Scientist: The target is a DUF6578 domain-containing protein from Nocardiopsis, possibly just one domain of it: MRTGTAKGTAVVWVESLRLQCCGDPFSVGAQVEWYLLPAEPGDRAWLGEILDRRTLAGITHRQEHHAGSQEPEAVAGTVRRIRVVRCRYAEVRGSAQRALRPVPESTELAEASHVHGWESSAEGAQVVGYLVDLETAD

The starting binder is this nanobody: EVQLVESGGGLVQPGRSLTLSCAASGFDISRNIFGWYRQAPGKQRELVAAIFSGSGKQADSVKGRFTISRDNAKNSIYLQMNSLRPEDTALYYCAAFDAPSGSYIFYWGQGTQVTVSS

Predicted starting complex, target first:
């Protein structure tokens, strides 16, 4: 009878703005210790507007930098893959000027070996976040 | 009904300082992440600094010269720019992300021009 595995795999959504304000740079092959939360239905609904179904289905967690009064247990793992997610932004229809939302059809994923949250953006195509394959040592 | 209004730009000589201000309304700045972006003519928009609850972070190109800060009582975000250089010339934008609501809407203002020239 097998009850568990010492290692696991997570595909973690990391928001660019969280890395920009508050997170540390990381690379493929690095050891990290992150607070992870299961991806919520709301996260999946929004991400499903910019990611295809197969990619979305693979997402298991999101990174949390600032747990509330009850912090989730930090998860140790090795970064195995980083995909940078970029989208163009467009004004929200019917909203006040200067409110922008990612354009669903504009999504581009690109492999990266190192990220710091301050990656250059082409006009209109900005980094929204990262998909990080994390091999956990649990 | 979110509004971000930048001010404090101007024409200054190299080596001088400026303080940019961003007044926010329709937002509780204590619960949102803010950034200062800049765009020079012919260049792509770049993030210069970002802040949430701590001291914030600045891009390497301005580290040690620029400091982001906030004043919750005035619902305002600031960018202190010291030792200004001609390459800092750009239109500067304040931006906010409404991540706590789960909408991921990016709000930004009209910008304020900073020109560093002798």
């Amino acid at each position: 009878m097998r009850t568990g595995t010492a290692k696991g795999t997570a595909v973690v959504w990391v928001e660019s703005l969280r890395l920009q304000c508050c997170g540390d740079p990381f690379s493929v092959g690095a050891q990290v210790e992150w607070y992870l939360l299961p991806a919520e239905p709301g996260d999946r609904a929004w991400l499903g507007e910019i990611l295809d179904r197969r990619t979305l289905a693979g997402i298991t967690h999101r990174q949390e930098h600032h747990a509330g009064s009850q912090e989730p247990e930090a998860v140790a793992g090795t970064v195995r893959r980083i995909r940078v997610v970029r989208c163009r932004y467009a004004e929200v229809r019917g909203s006040a000027q200067r409110a922008l939302r990612p354009v669903p059809e504009s999504t581009e994923l690109a492999e990266a070996s190192h990220v710091h949250g301050w990656e250059s953006s082409a006009e209109g195509a900005q980094v929204v976040g990262y998909l990080v394959d994390l091999e956990t040592a649990d | 009904e979110v509004q971000l209004v930048e001010s404090g730009g101007g024409l200054v000589q190299p080596g001088r300082s400026l303080t940019l201000s961003c007044a926010a309304s329709g937002f509780d700045i204590s619960r949102n992440i803010f950034g200062w972006y800049r765009q020079a003519p012919g260049k792509q928009r770049e993030l210069v600094a970002a802040i949430f609850s701590g001291s914030g972070k600045q891009a390497d190109s301005v580290k040690g010269r620029f400091t982001i800060s906030r004043d919750n009582a005035k619902n305002s975000i600031y960018l202190q720019m010291n030792s200004l250089r001609p390459e800092d010339t750009a239109l500067y934008y304040c931006a906010a992300f409404d991540a706590p609501s789960g909408s991921y809407i990016f709000y930004w203002g009209q910008g304020t021009q900073v020109t560093v020239s002798s």

How does it sit?

Colleague: The structures and every change in binding are computed, with no measurement to confirm them. Numbering runs sequentially along each chain, not by an antibody scheme.

The binder's I33 in CDR1 and A50, F52 and K57 in CDR2 gather around target C21, while binder L47 and A59 lie against target W118. In CDR3, F97 meets target L17, and Y104 meets target E15 and W46. Binder residues I105 to W108 run alongside target R98 to R101, joined by backbone hydrogen bonds. This design is our first reference.

Scientist: Binder I33 rests against target L17, R18 and C21. What does I33→F do?

Colleague: It scores level with the reference, so isoleucine stays. Phenylalanine keeps target L17 and C21 but loses R18, and the larger ring apparently adds nothing useful.

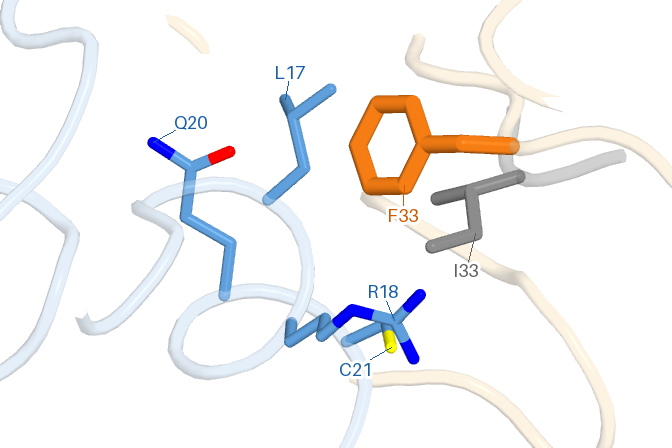
I33→F near target L17, R18, Q20 and C21, with the old side chain gray, the new one orange and target residues blue. Throughout, dashed lines are the polar contacts of just the one model drawn; only those that persist from model to model count as bonds in the text.

Scientist: In CDR2, A50 sits against target Q20 and C21. What about A50→N?

Colleague: The modelled interaction gets weaker, and alanine is retained. Asparagine hydrogen-bonds to target Q20 and still touches C21, while binder Y104 gains a hydrogen bond to target W13. Fitting a larger, polar group here may cost more than those bonds repay.

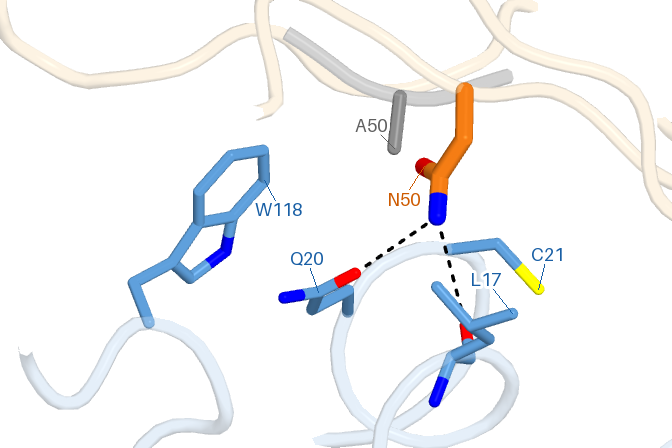
A50→N with target L17, Q20, C21 and W118.

Scientist: And F97→T, replacing the CDR3 ring that leans on target L17?

Colleague: It is predicted to be harmless, but brings no gain and isn't kept. Threonine only grazes target E15 and L17, which suggests the ring's contact contributes little.

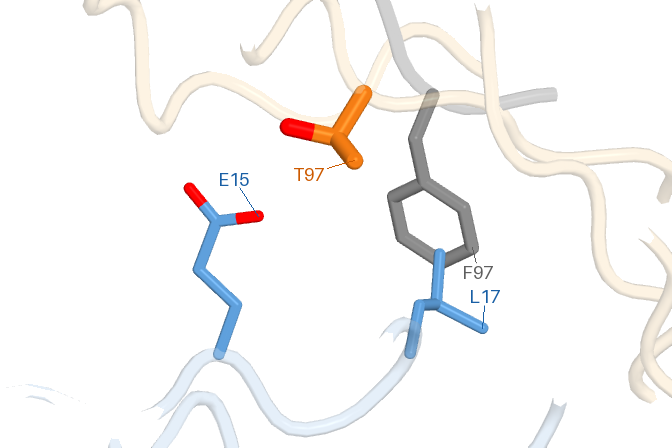
F97→T beside target E15 and L17.

Scientist: Y104 in CDR3 hydrogen-bonds to target E15 and lies against E15 and W46. How does Y104→W fare?

Colleague: The prediction hardly moves, leaving the reference as it is. Tryptophan spreads over target W13, W46, L47, E49, I50, P102 and V128, and bonds to the W46 backbone. However, the E15 bond disappears, as does binder F106's packing against target L100, so gains and losses may cancel.

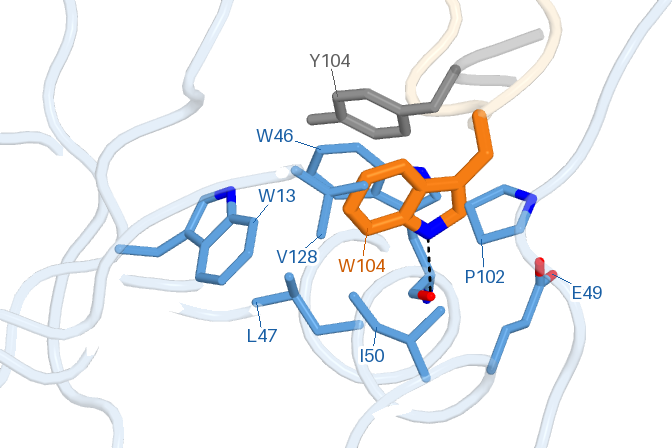
Y104→W among target W13, W46, L47, E49, I50, P102 and V128.

Scientist: K57 in CDR2 touches target C21 and C22 and hydrogen-bonds to the G23 backbone. What happens with K57→Q?

Colleague: The variant ties with the reference, so lysine remains. Glutamine bonds to the backbone of target L19, Q20, C21 and G23. Its amide suits exposed backbone, but those bonds may merely replace ones made with water.

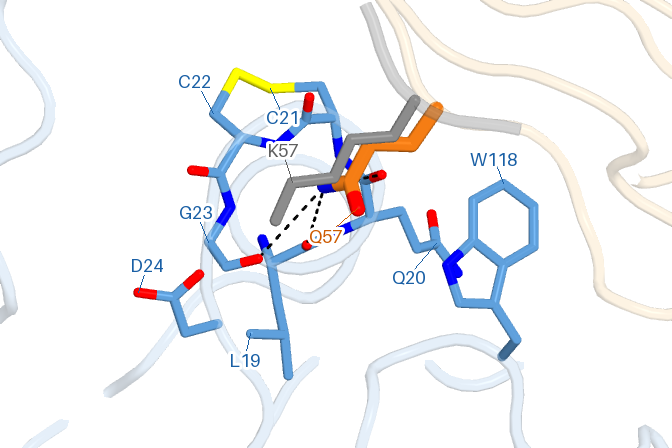
K57→Q with target L19 through D24 and W118.

Scientist: G102 in CDR3 has no lasting contact with the target. What comes of G102→P?

Colleague: It comes out ahead in the prediction and becomes the reference. Proline only brushes target G42, D43 and W46, so contacts hardly explain the gain. Replacing flexible glycine with a constrained ring may hold the loop in a suitable shape.

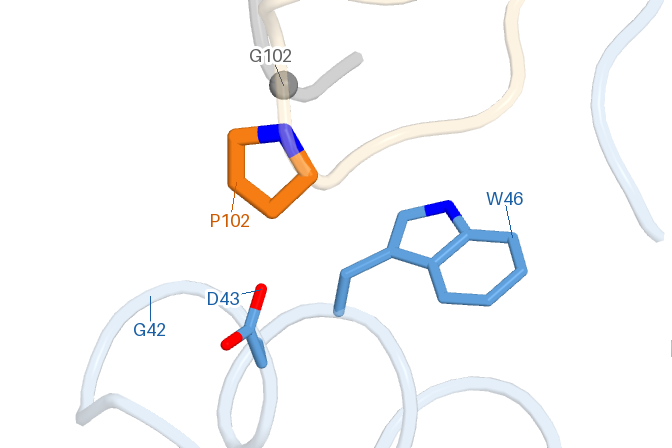
G102→P near target G42, D43 and W46.

Scientist: In this reference, binder Y104 still rests on target E15 and W46. What about Y104→E?

Colleague: The modelled interaction gets much stronger, and E104 joins P102 in the reference. Glutamate keeps the W46 contact and forms a salt bridge with target R101, a charge pairing neither tyrosine nor tryptophan can offer.

Elsewhere, binder Y37 bonds to target Q126, binder K57 bonds to the target L19 backbone, and binder F52 reaches target H66, while binder I33 loses target R18. The gain may therefore reflect a wider settling of the interface.

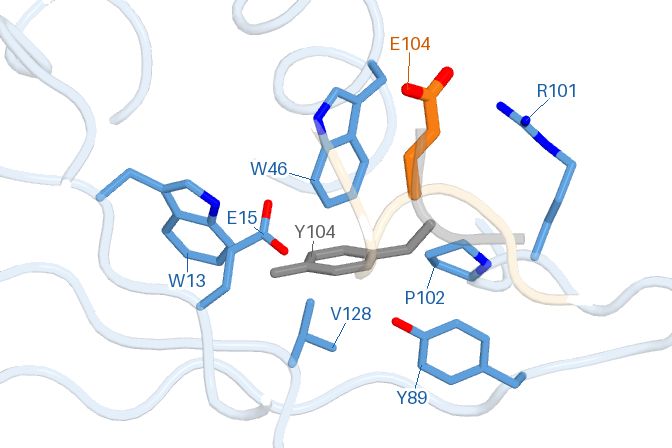
Y104→E among target W13, E15, W46, Y89, R101, P102 and V128.

Scientist: Binder S101, also in CDR3, touches target W46. How does S101→R compare?

Colleague: It is favored by the calculation and carried forward with P102 and E104. The binder's new arginine lies against target G42 and W46 and forms a salt bridge with D43. That pairing plausibly outweighs binder W108's lost packing against target E91.

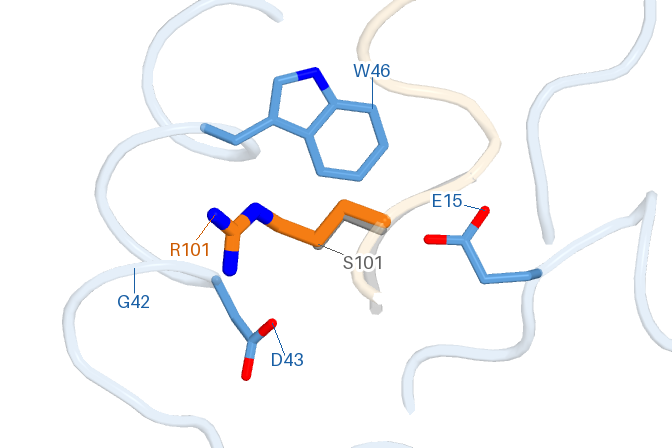
S101→R with target E15, G42, D43 and W46.

Scientist: The backbone of binder S103 hydrogen-bonds to target E15 and Y89. Its side chain bonds to E15 and the V128 backbone, and touches W46. What does S103→F do?

Colleague: It scores far below the reference and is dropped. Phenylalanine retains the W46 contact and the Y89 bond, but not the bonds to E15 or V128. Binder Y37 and R45 also lose their bonds to target Q126, and binder R101 leaves target W46. The ring probably crowds a tight site and shifts the binder.

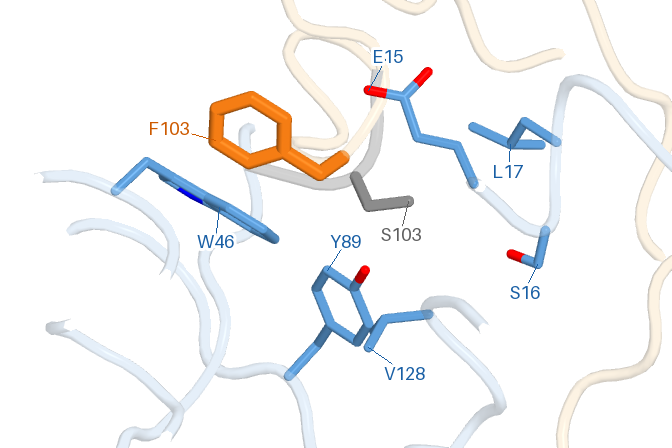
S103→F among target E15, S16, L17, W46, Y89 and V128.

Scientist: Binder K57 now bonds to the backbone of target L19 and G23 and lies against Q20 and C21. And K57→N?

Colleague: The calculation finds little difference, and lysine stays. The shorter asparagine merely skims target Q20, C21 and W118. Since glutamine adds bonds and asparagine loses them to equally little effect, they seem dispensable.

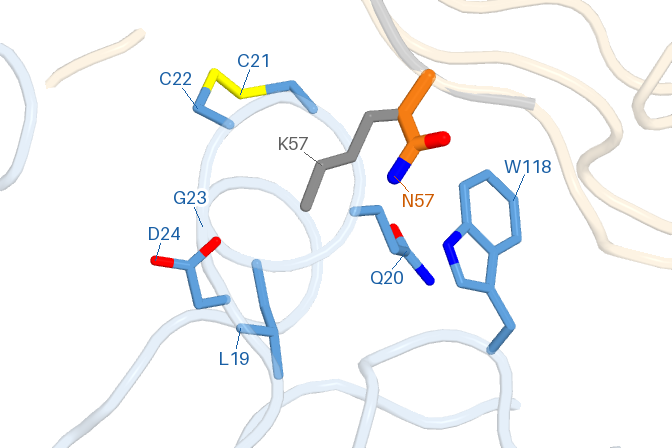
K57→N with target L19 through D24 and W118.

Scientist: I105 in CDR3 nestles against target A99 and R101. What about I105→L?

Colleague: This substitution is predicted to be neutral and isn't adopted. Leucine touches the same residues, so either hydrophobic shape appears to fit.

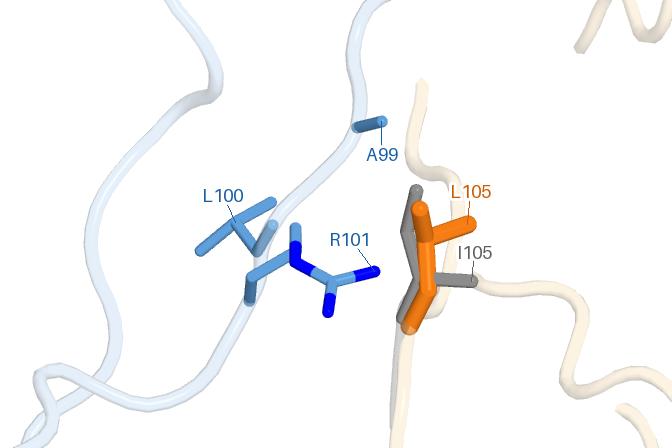
I105→L beside target A99, L100 and R101.

Scientist: S103→G removes the binder side chain that meets target E15, W46 and V128. How does that variant do?

Colleague: It scores about the same, so serine is kept. Glycine preserves the backbone bonds to target E15 and Y89, suggesting that fit matters more here than the hydroxyl. Binder R45 gains a bond to the target Y89 backbone, while binder E104 loses its salt bridge with target R101. Either these offset each other, or the bridge explains only part of glutamate's benefit.

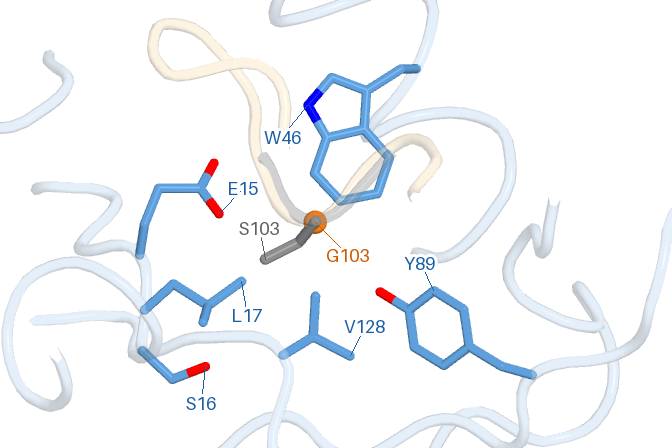
S103→G among target E15, S16, L17, W46, Y89 and V128.

Scientist: G54 in CDR2 makes no consistent target contact. What follows from G54→D?

Colleague: Predicted binding is essentially unchanged, as is the reference. Aspartate finds no steady partner either, probably remaining in solvent. Binder S55 gains a bond to the target C21 backbone, and binder V2 loses one to target Q97.

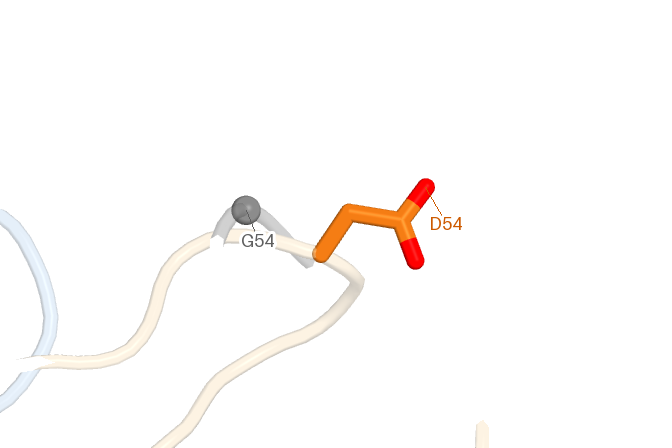
G54→D, with no target residue close enough to be drawn.

Scientist: What does I105→D do to the binder position against target A99 and R101?

Colleague: It falls far behind in the prediction, so isoleucine stays. Aspartate forms a salt bridge with target R101 but gives up A99. The bonds from binder Y37 to target Q126 and binder W108 to target E91 also vanish. Given leucine's tolerance, the site likely needs a hydrophobic group, and another acid beside binder E104 may add repulsion.

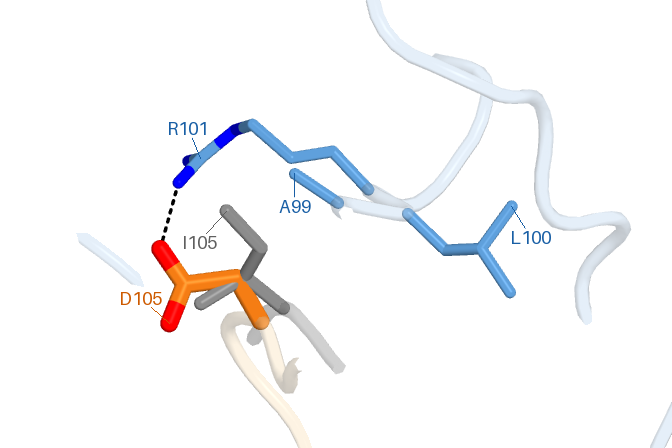
I105→D beside target A99, L100 and R101.

Scientist: Back in CDR1, I33 now touches target L17 and C21. What about I33→L?

Colleague: The calculation has no clear preference, and the reference stands. Leucine contacts only target C21, so the L17 contact from this position seems expendable.

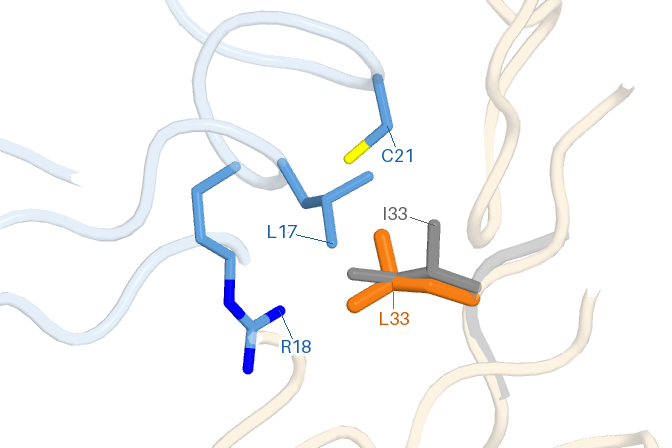
I33→L near target L17, R18 and C21.

Scientist: F52 in CDR2 covers target C21 and C22. How does F52→M fare?

Colleague: The modelled interaction holds steady, and phenylalanine remains. Methionine covers the same cysteines, suggesting that a flexible hydrophobic chain can stand in for the ring.

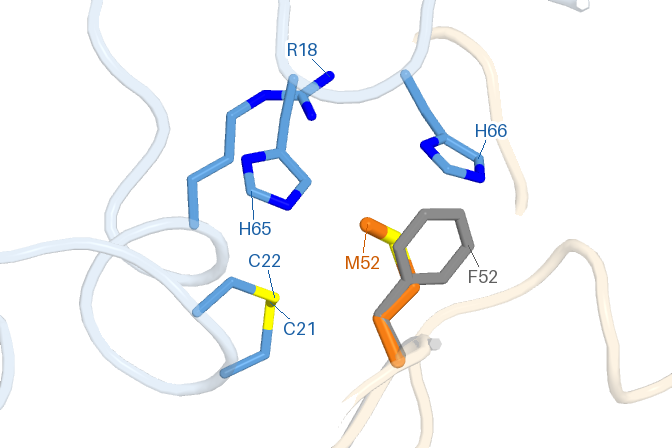
F52→M with target R18, C21, C22, H65 and H66.

Scientist: Which design is best overall?

Colleague: The one carrying S101→R, G102→P and Y104→E. It scores far above the start, and its interface is predicted with confidence. Its sequence is: EVQLVESGGGLVQPGRSLTLSCAASGFDISRNIFGWYRQAPGKQRELVAAIFSGSGKQADSVKGRFTISRDNAKNSIYLQMNSLRPEDTALYYCAAFDAPRPSEIFYWGQGTQVTVSS

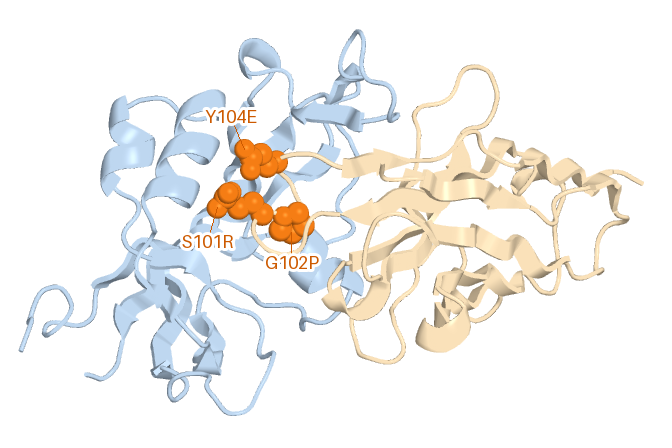
The whole final complex, with the target pale blue, the binder pale orange and side chains that differ from the start as orange spheres.

Scientist: So what does this target want from a binder?

Colleague: The predictions favor a CDR3 matched to it in shape and charge. That means arginine at binder 101 facing target D43, proline at 102, which ends up against target E15 and L17, and glutamate at 104 near target W46 and R101. They also favor a small residue at binder 103 and a hydrophobic one at 105. Binder F106 and W108 keep their backbone pairing with target L100 and R98, though no variant substitutes them.

Around target L17 and C21, the calculation accepts the hydrophobic alternatives at binder 33 and 52, amides at 57 and threonine at 97, but prefers alanine to asparagine at 50. Above all, it disfavors a bulky ring at binder 103 and aspartate at 105. An extra hydrogen bond or salt bridge is not expected to help if it disturbs the surrounding fit.